Interviewer: A tryptophan sits at one edge of a largely hydrophobic site on our target, a SpoIIAA-like protein from Pseudomonadota.

The target sequence is: MIAILPAPPHLAAFRFDGLLSGEDFDVCVGEVERRLATQPRINLFCDMTRHGGITLDALAKDMRYAFGHFGELGRYARCAIVTDRPWIAAIAGVEDAMLSHTEMRCFAPAQREAAMAWAREVPSGPR

The starting design, a 64-residue minibinder, is: MDNEDYELFLKLLKANIASFRIMLESGPEGLENISDEEAEKFLDKMVEEGIKEFEKYLEKKRKQ

Predicted starting complex, target first:
């Protein structure tokens, strides 16, 4: 299950609860695309403290979306991830090191407000 | 073919493969339980679809 959180126009913010389905991924894409319709670059905020895994269908959709929007990877400036799970932090580290257009940071659950504050900052410059 | 596009595509593919492996190793809290056969098929399909999407991107770029 996914909840869309209140956010300024340049931020797509989510809270993930339990198992993420392909339908949940579609909700994320809809919110992201709504923001990108009016913003040249956006930030992401993902509260994953209650995340309980992902279905194979949802993962396939996520990866297909990334490849299908290859030319638009530069439109994502920051991704804040709130988690206390090492494997989620490891994935974020891999993506941050390999995708130079997007700065990804993990925050502990106690630092959720700092994560949101960082994610709310307006993306600088076109890239 | 633009070298920057090819290098970025390879980075994205590598990131997706690494993330998939990490999720598999984390058990059901990362990815729903799947068989070794299903995991192999998923990886093959992901690579195939990634190549197809990259080819579409290159074709669209050339028509501009």
């Amino acid at each position: 299950m996914i909840a869309i959180l209140p956010a300024p126009p340049h931020l797509a913010a989510f809270r993930f609860d339990g198992l993420l389905s392909g339908e949940d991924f579609d909700v994320c894409v809809g919110e992201v695309e709504r923001r990108l319709a009016t913003q040249p670059r956006i930030n992401l905020f993902c509260d994953m403290t209650r995340h309980g895994g992902i279905t194979l269908d949802a993962l396939a959709k996520d990866m297909r979306y990334a490849f299908g929007h290859f030319g638009e990877l530069g439109r994502y400036a920051r991704c804040a991830i709130v988690t206390d799970r090492p494997w989620i932090a490891a994935i974020a580290g891999v993506e941050d090191a390999m995708l130079s257009h997007t700065e990804m940071r993990c925050f502990a659950p106690a630092q959720r407000e700092a994560a949101m504050a960082w994610a709310r900052e307006v993306p600088s410059g076109p890239r | 073919m633009d070298n920057e596009d090819y290098e970025l595509f390879l980075k994205l593919l590598k990131a997706n493969i690494a993330s998939f492996r990490i999720m598999l190793e984390s058990g059901p809290e990362g990815l729903e339980n799947i068989s070794d056969e299903e995991a192999e098929k998923f990886l093959d399909k992901m690579v195939e679809e990634g190549i197809k999407e990259f080819e579409k991107y290159l074709e669209k770029k050339r028509k501009q």

How do they fit together?

Designer: All structures and binding outcomes here are computed, not measured. The binder's first helix runs from the target's F70, past M98 and I91, to that tryptophan, W87. Its loop hydrogen-bonds to the target backbone at G53 and I54, and its second helix returns along the target's L56, M63 and F67. Each round alters the best binder so far, the baseline.

Interviewer: Does E53Q improve or worsen binding to the target?

Designer: Neither; the prediction looks neutral. On the second helix, glutamine rests against the target's F67 and G68 just as glutamate does, suggesting that this contact needs no charge. The baseline stays.

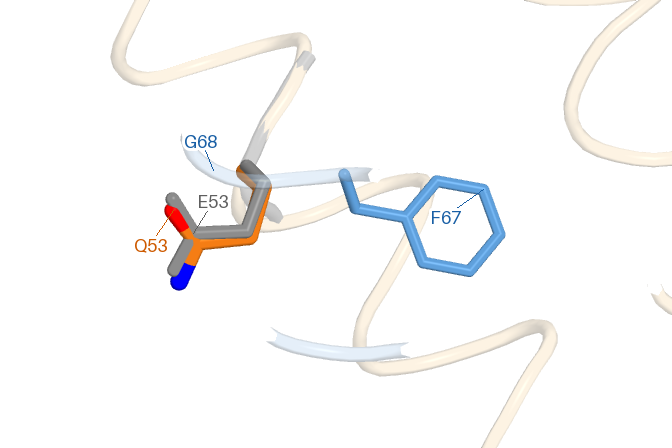
E53Q beside target F67 and G68, with the old side chain gray, the new one orange and target residues blue. These views use one predicted model apiece and draw its polar contacts as dashes; only those that persist from model to model count as bonds in the text.

Interviewer: Is D5S predicted to be an improvement on the baseline?

Designer: No, roughly equal. Aspartate, early in the first helix, lies against the target's F70, whereas serine only grazes it. That contact seems to matter little, and D5 stays.

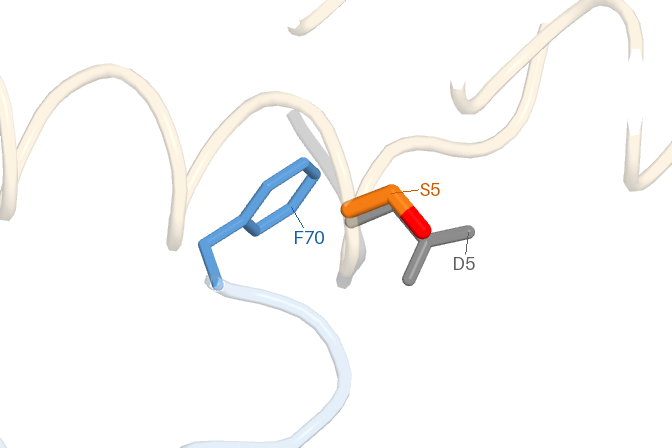
D5S with target F70.

Interviewer: I only have budget for variants that improve binding. Does F42Q qualify?

Designer: It doesn't; predicted binding goes down. From the second helix, phenylalanine covers the target's L56, L59, A60 and M63, while glutamine reaches only L56. A polar amide is probably a poor replacement for a ring on so greasy a patch.

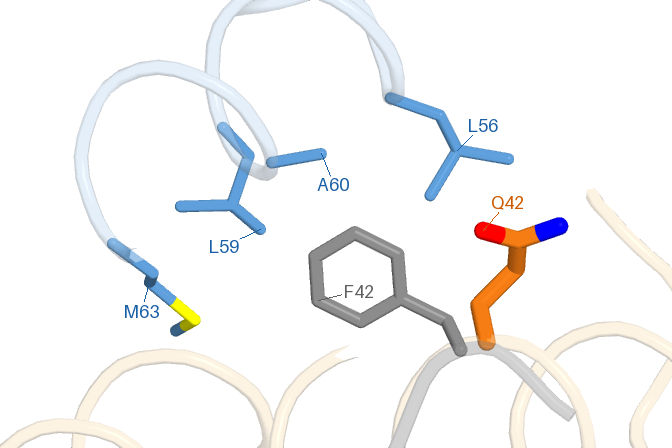
F42Q with target L56, L59, A60 and M63.

Interviewer: Would the binder bind better or worse after K14E?

Designer: Neither, it is expected to be similar. Both side chains lean from the first helix onto the target's M98, presumably through their carbon stems, which would make the charge at the tip unimportant. K14 stays.

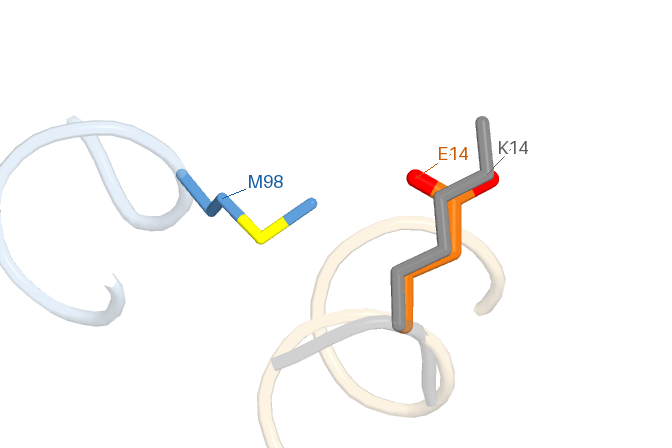
K14E with target M98.

Interviewer: Does N16K improve or worsen binding?

Designer: It improves predicted binding. Asparagine, midway along the first helix, touches the target's M63 and F67. Lysine still meets M63 and forms salt bridges with the target's D62 and E95, while the binder's S19 gains a hydrogen bond to E95. Lysine seems well suited because its stem can cross hydrophobic surface and deliver a positive charge to the acids. N16K joins the baseline.

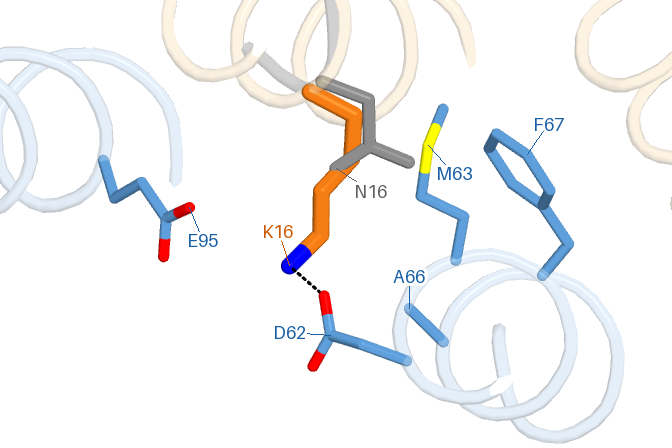
N16K with target D62, M63, A66, F67 and E95.

Interviewer: Is K16R/S26Y/K45Q predicted to improve on that baseline?

Designer: No, a step backward. Arginine keeps the contacts with the target's D62 and M63 but loses the bridge to E95. Tyrosine meets the target's W87, as serine does, and K45Q removes a positive charge near the target's R64. The lost bridge is a plausible cause, though the substitutions aren't separated.

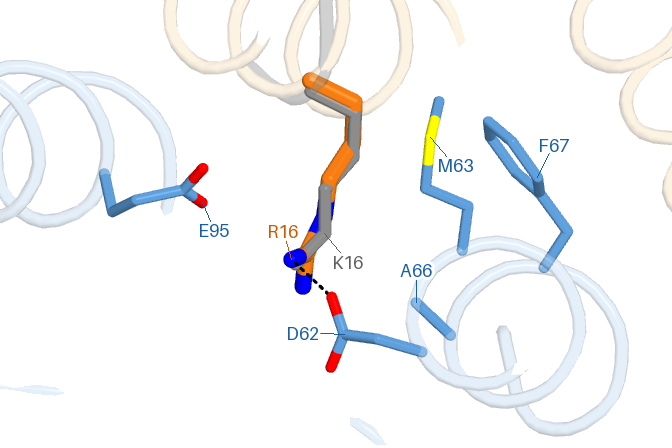
K16R with target D62, M63, A66, F67 and E95.

Interviewer: With K16 now in place, does K14E qualify for my budget?

Designer: It doesn't; predicted binding is flat. This time glutamate only brushes the target's M98, where lysine rests against it, so that contact appears dispensable. The baseline is unchanged.

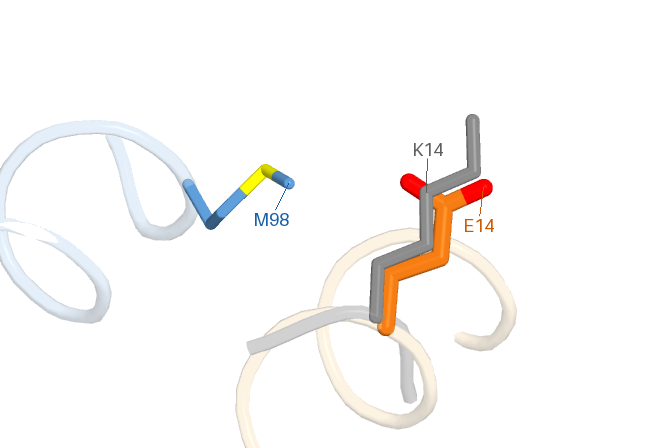
K14E beside target M98.

Interviewer: Would binding be better or worse after E29R/F42L/E53D/Y57L?

Designer: Far worse, in the prediction. In the baseline, E29 bonds to the backbone of the target's G53, F42 covers the patch around the target's L59, and E53 and Y57 line the target from F67 to G71. The variant can't be placed reliably, so its contacts are unknown. Shrinking several interface side chains together may remove too much support.

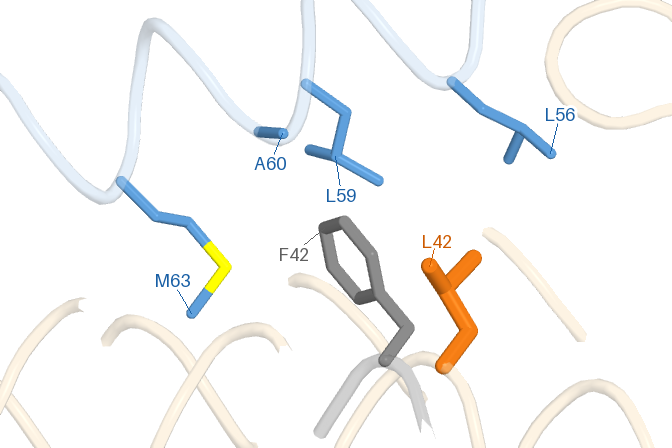
F42L with target L56, L59, A60 and M63.

Interviewer: Does K11E/S19P/I22F/K45E improve or worsen binding?

Designer: It worsens predicted binding greatly. Proline loses serine's hydrogen bond to the target's E95 and, lacking a backbone NH, may distort the first helix. Phenylalanine keeps isoleucine's contacts with the target's A90 and I91 but misses W87. K11E mostly gives up the target's M98, and K45E finds no lasting partner, even with the target's R64 nearby. Proline is a natural suspect, but the blame can't be assigned.

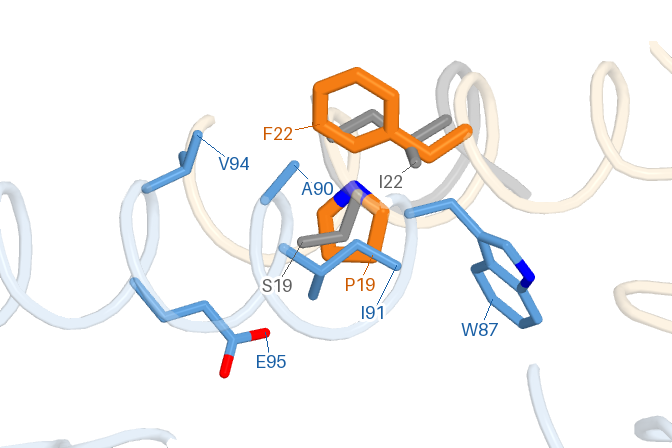
I22F and S19P with target W87, A90, I91, V94 and E95.

Interviewer: Is D2E/S26N/E29P/K60R predicted to be an improvement?

Designer: Yes, an improvement, and the whole set enters the baseline. In the loop, glutamate's backbone bond to the target's G53 gives way to proline nestling against G52 and G53, with a backbone bond to the target's I54. The binder's G30 and E32 lose their own bonds to I54, but its P28 now reaches the target's W87, and its F20 adds the target's L56 and M63. Asparagine keeps serine's W87 contact, and binder positions 2 and 60 stay off the interface. Proline may settle the loop into a better-fitting shape, though its effect isn't isolated.

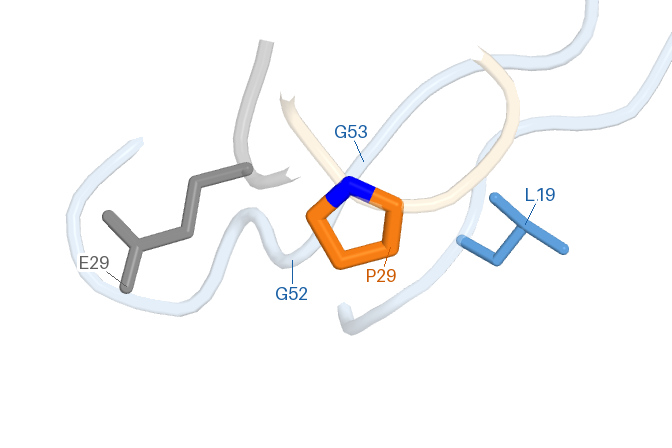
E29P, with the old binder laid onto the new pose, beside target L19, G52 and G53.

Interviewer: Does M46Y earn a place in my budget?

Designer: It doesn't; predicted binding drops sharply. Methionine, on the second helix, sits against the target's A60 and M63. Tyrosine keeps both and adds a hydrogen bond to the A60 backbone, so the contacts don't explain the loss. Perhaps a rigid ring fits poorly where a flexible chain lies comfortably.

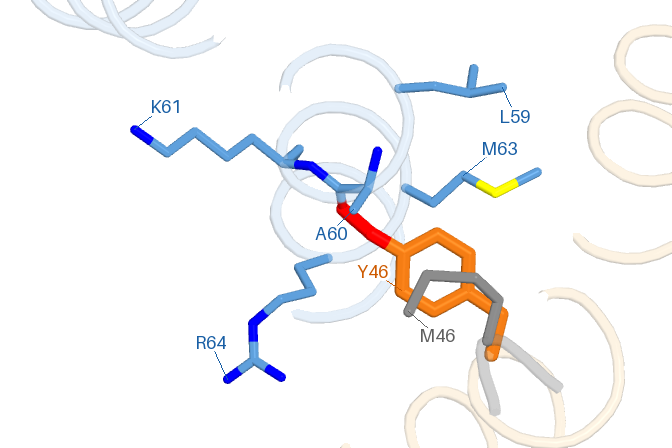
M46Y with target L59, A60, K61, M63 and R64.

Interviewer: Would the binder do better or worse after I34S/M46Q/E53I?

Designer: Worse, according to the prediction. In the loop, serine nearly loses isoleucine's contact with the target's L56. Glutamine still meets the target's A60 and M63 but is more polar than methionine, and E53I keeps the target's F67 while dropping G68. The binder's F42 also slips off M63. Thinner hydrophobic cover could account for the combined result.

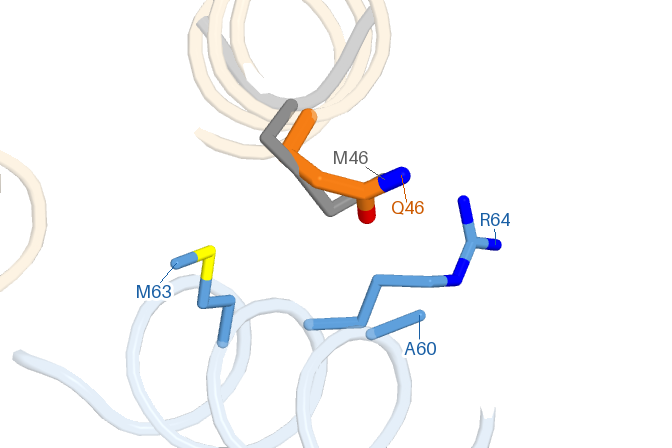
M46Q with target A60, M63 and R64.

Interviewer: Does L13M/A15V/L31V/E53D improve or worsen binding?

Designer: It worsens modelled binding by a lot. The loop's L31 spans the target's I54, L56 and L59, whereas valine reaches only L56. A15V adds the target's V94 to E95 and M98, possibly crowding a close approach, and L13M stays on the target's F67. E53D trades the target's G68 for a salt bridge with R64. Whichever substitution does the harm, that new bridge doesn't rescue the set.

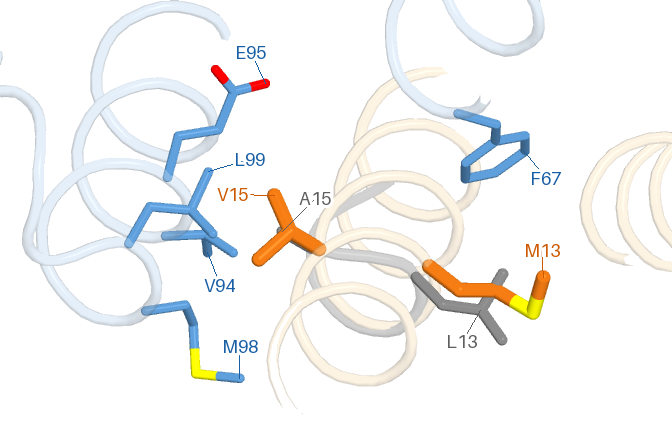
A15V and L13M with target F67, V94, E95, M98 and L99.

Interviewer: Is M1N/L8E/K52E predicted to improve on the baseline?

Designer: Yes, an improvement, and it becomes the baseline. On the first helix, L8E preserves leucine's contact with the target's F70 and adds a hydrogen bond to the target's S100. The binder's M23 also gains the target's W87. Binder positions 1 and 52 have no stable target contact before or after. A polar tip may suit this rim, though the set also makes the binder more negative, so L8E can't take sole credit.

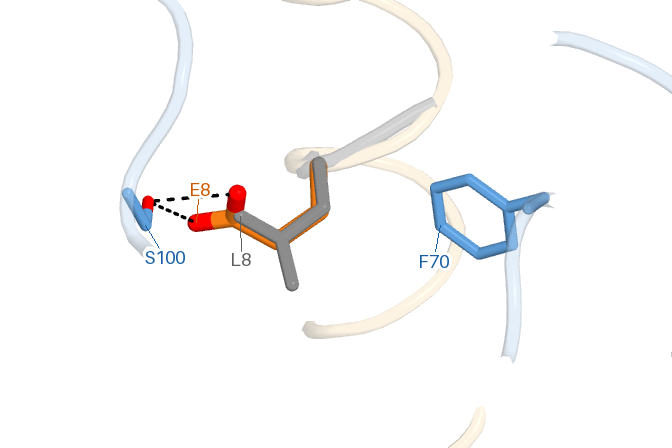
L8E with target F70 and S100.

Interviewer: On the same budget, does K11L/F20T/I22W/Y57V qualify?

Designer: It doesn't; computed binding falls steeply. F20T gives up the target's L56 and L59, keeping only M63. I22W loses the target's A90, Y57V loses its G71, and K11L scarcely reaches its M98. The binder's E8 also loses its bond to S100. Uncovering the target's leucines probably contributes, but the effects are entangled.

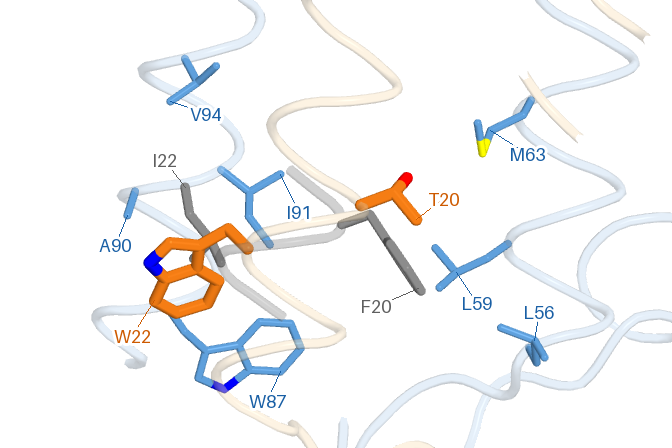
I22W and F20T with target L56, L59, M63, W87, A90, I91 and V94.

Interviewer: Would binding be better or worse after D36E?

Designer: Neither, it is predicted to be similar. At this spot on the second helix, neither acid holds a contact with the target, and the charge is unchanged. D36 stays.

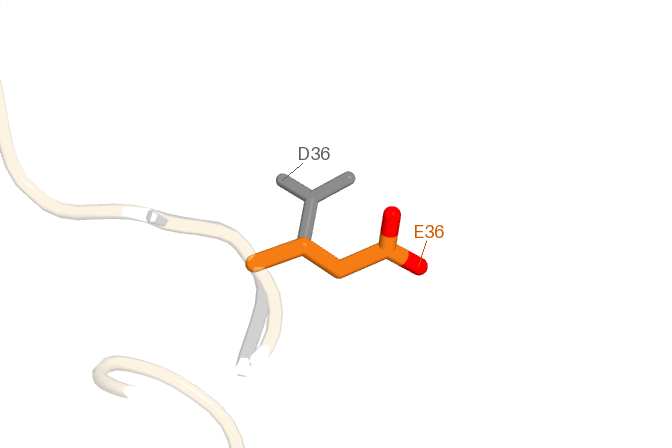
D36E, with no target residue close enough to be drawn.

Interviewer: Which design comes out best overall?

Designer: The one carrying M1N/D2E/L8E/N16K/S26N/E29P/K52E/K60R. It is predicted to bind far better than the start, and its interface is modelled with confidence.

Its sequence is: NENEDYEEFLKLLKAKIASFRIMLENGPPGLENISDEEAEKFLDKMVEEGIEEFEKYLERKRKQ

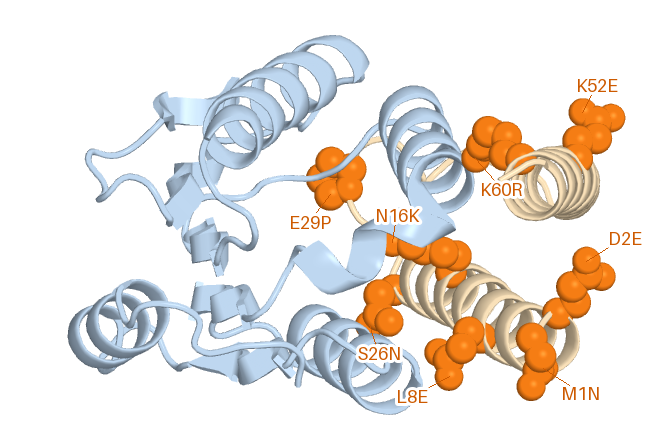
The whole final complex, with the target pale blue, the binder pale orange and side chains that differ from the start as orange spheres.

Interviewer: So what does this target want from a binder?

Designer: The predictions favor generous hydrophobic cover over the target's L56, L59, A60 and M63. The binder supplies it with aromatic F20 and F42, aliphatic L31 and I34, and flexible M46, with the clearest evidence at positions 42 and 46. Its F9, L12, L13, F54 and Y57 surround the target's F67 and F70, while its I22 and M23 meet the target's W87 and I91.

They also favor well-placed polar groups, above all lysine at binder position 16, bridging the target's D62 and E95 with the binder's S19 alongside. Proline at binder position 29 and glutamate at 8 belong to favored sets, so their individual value is less certain. Binder positions 5, 14, 36 and 53 tolerate the single substitutions tried.

The predictions argue against glutamine at binder position 42 and tyrosine at 46. More tentatively, they discourage proline within the first helix, arginine at 16, and smaller side chains at 20, 31 or 34. They favor new hydrogen bonds and salt bridges where the hydrophobic fit appears to survive.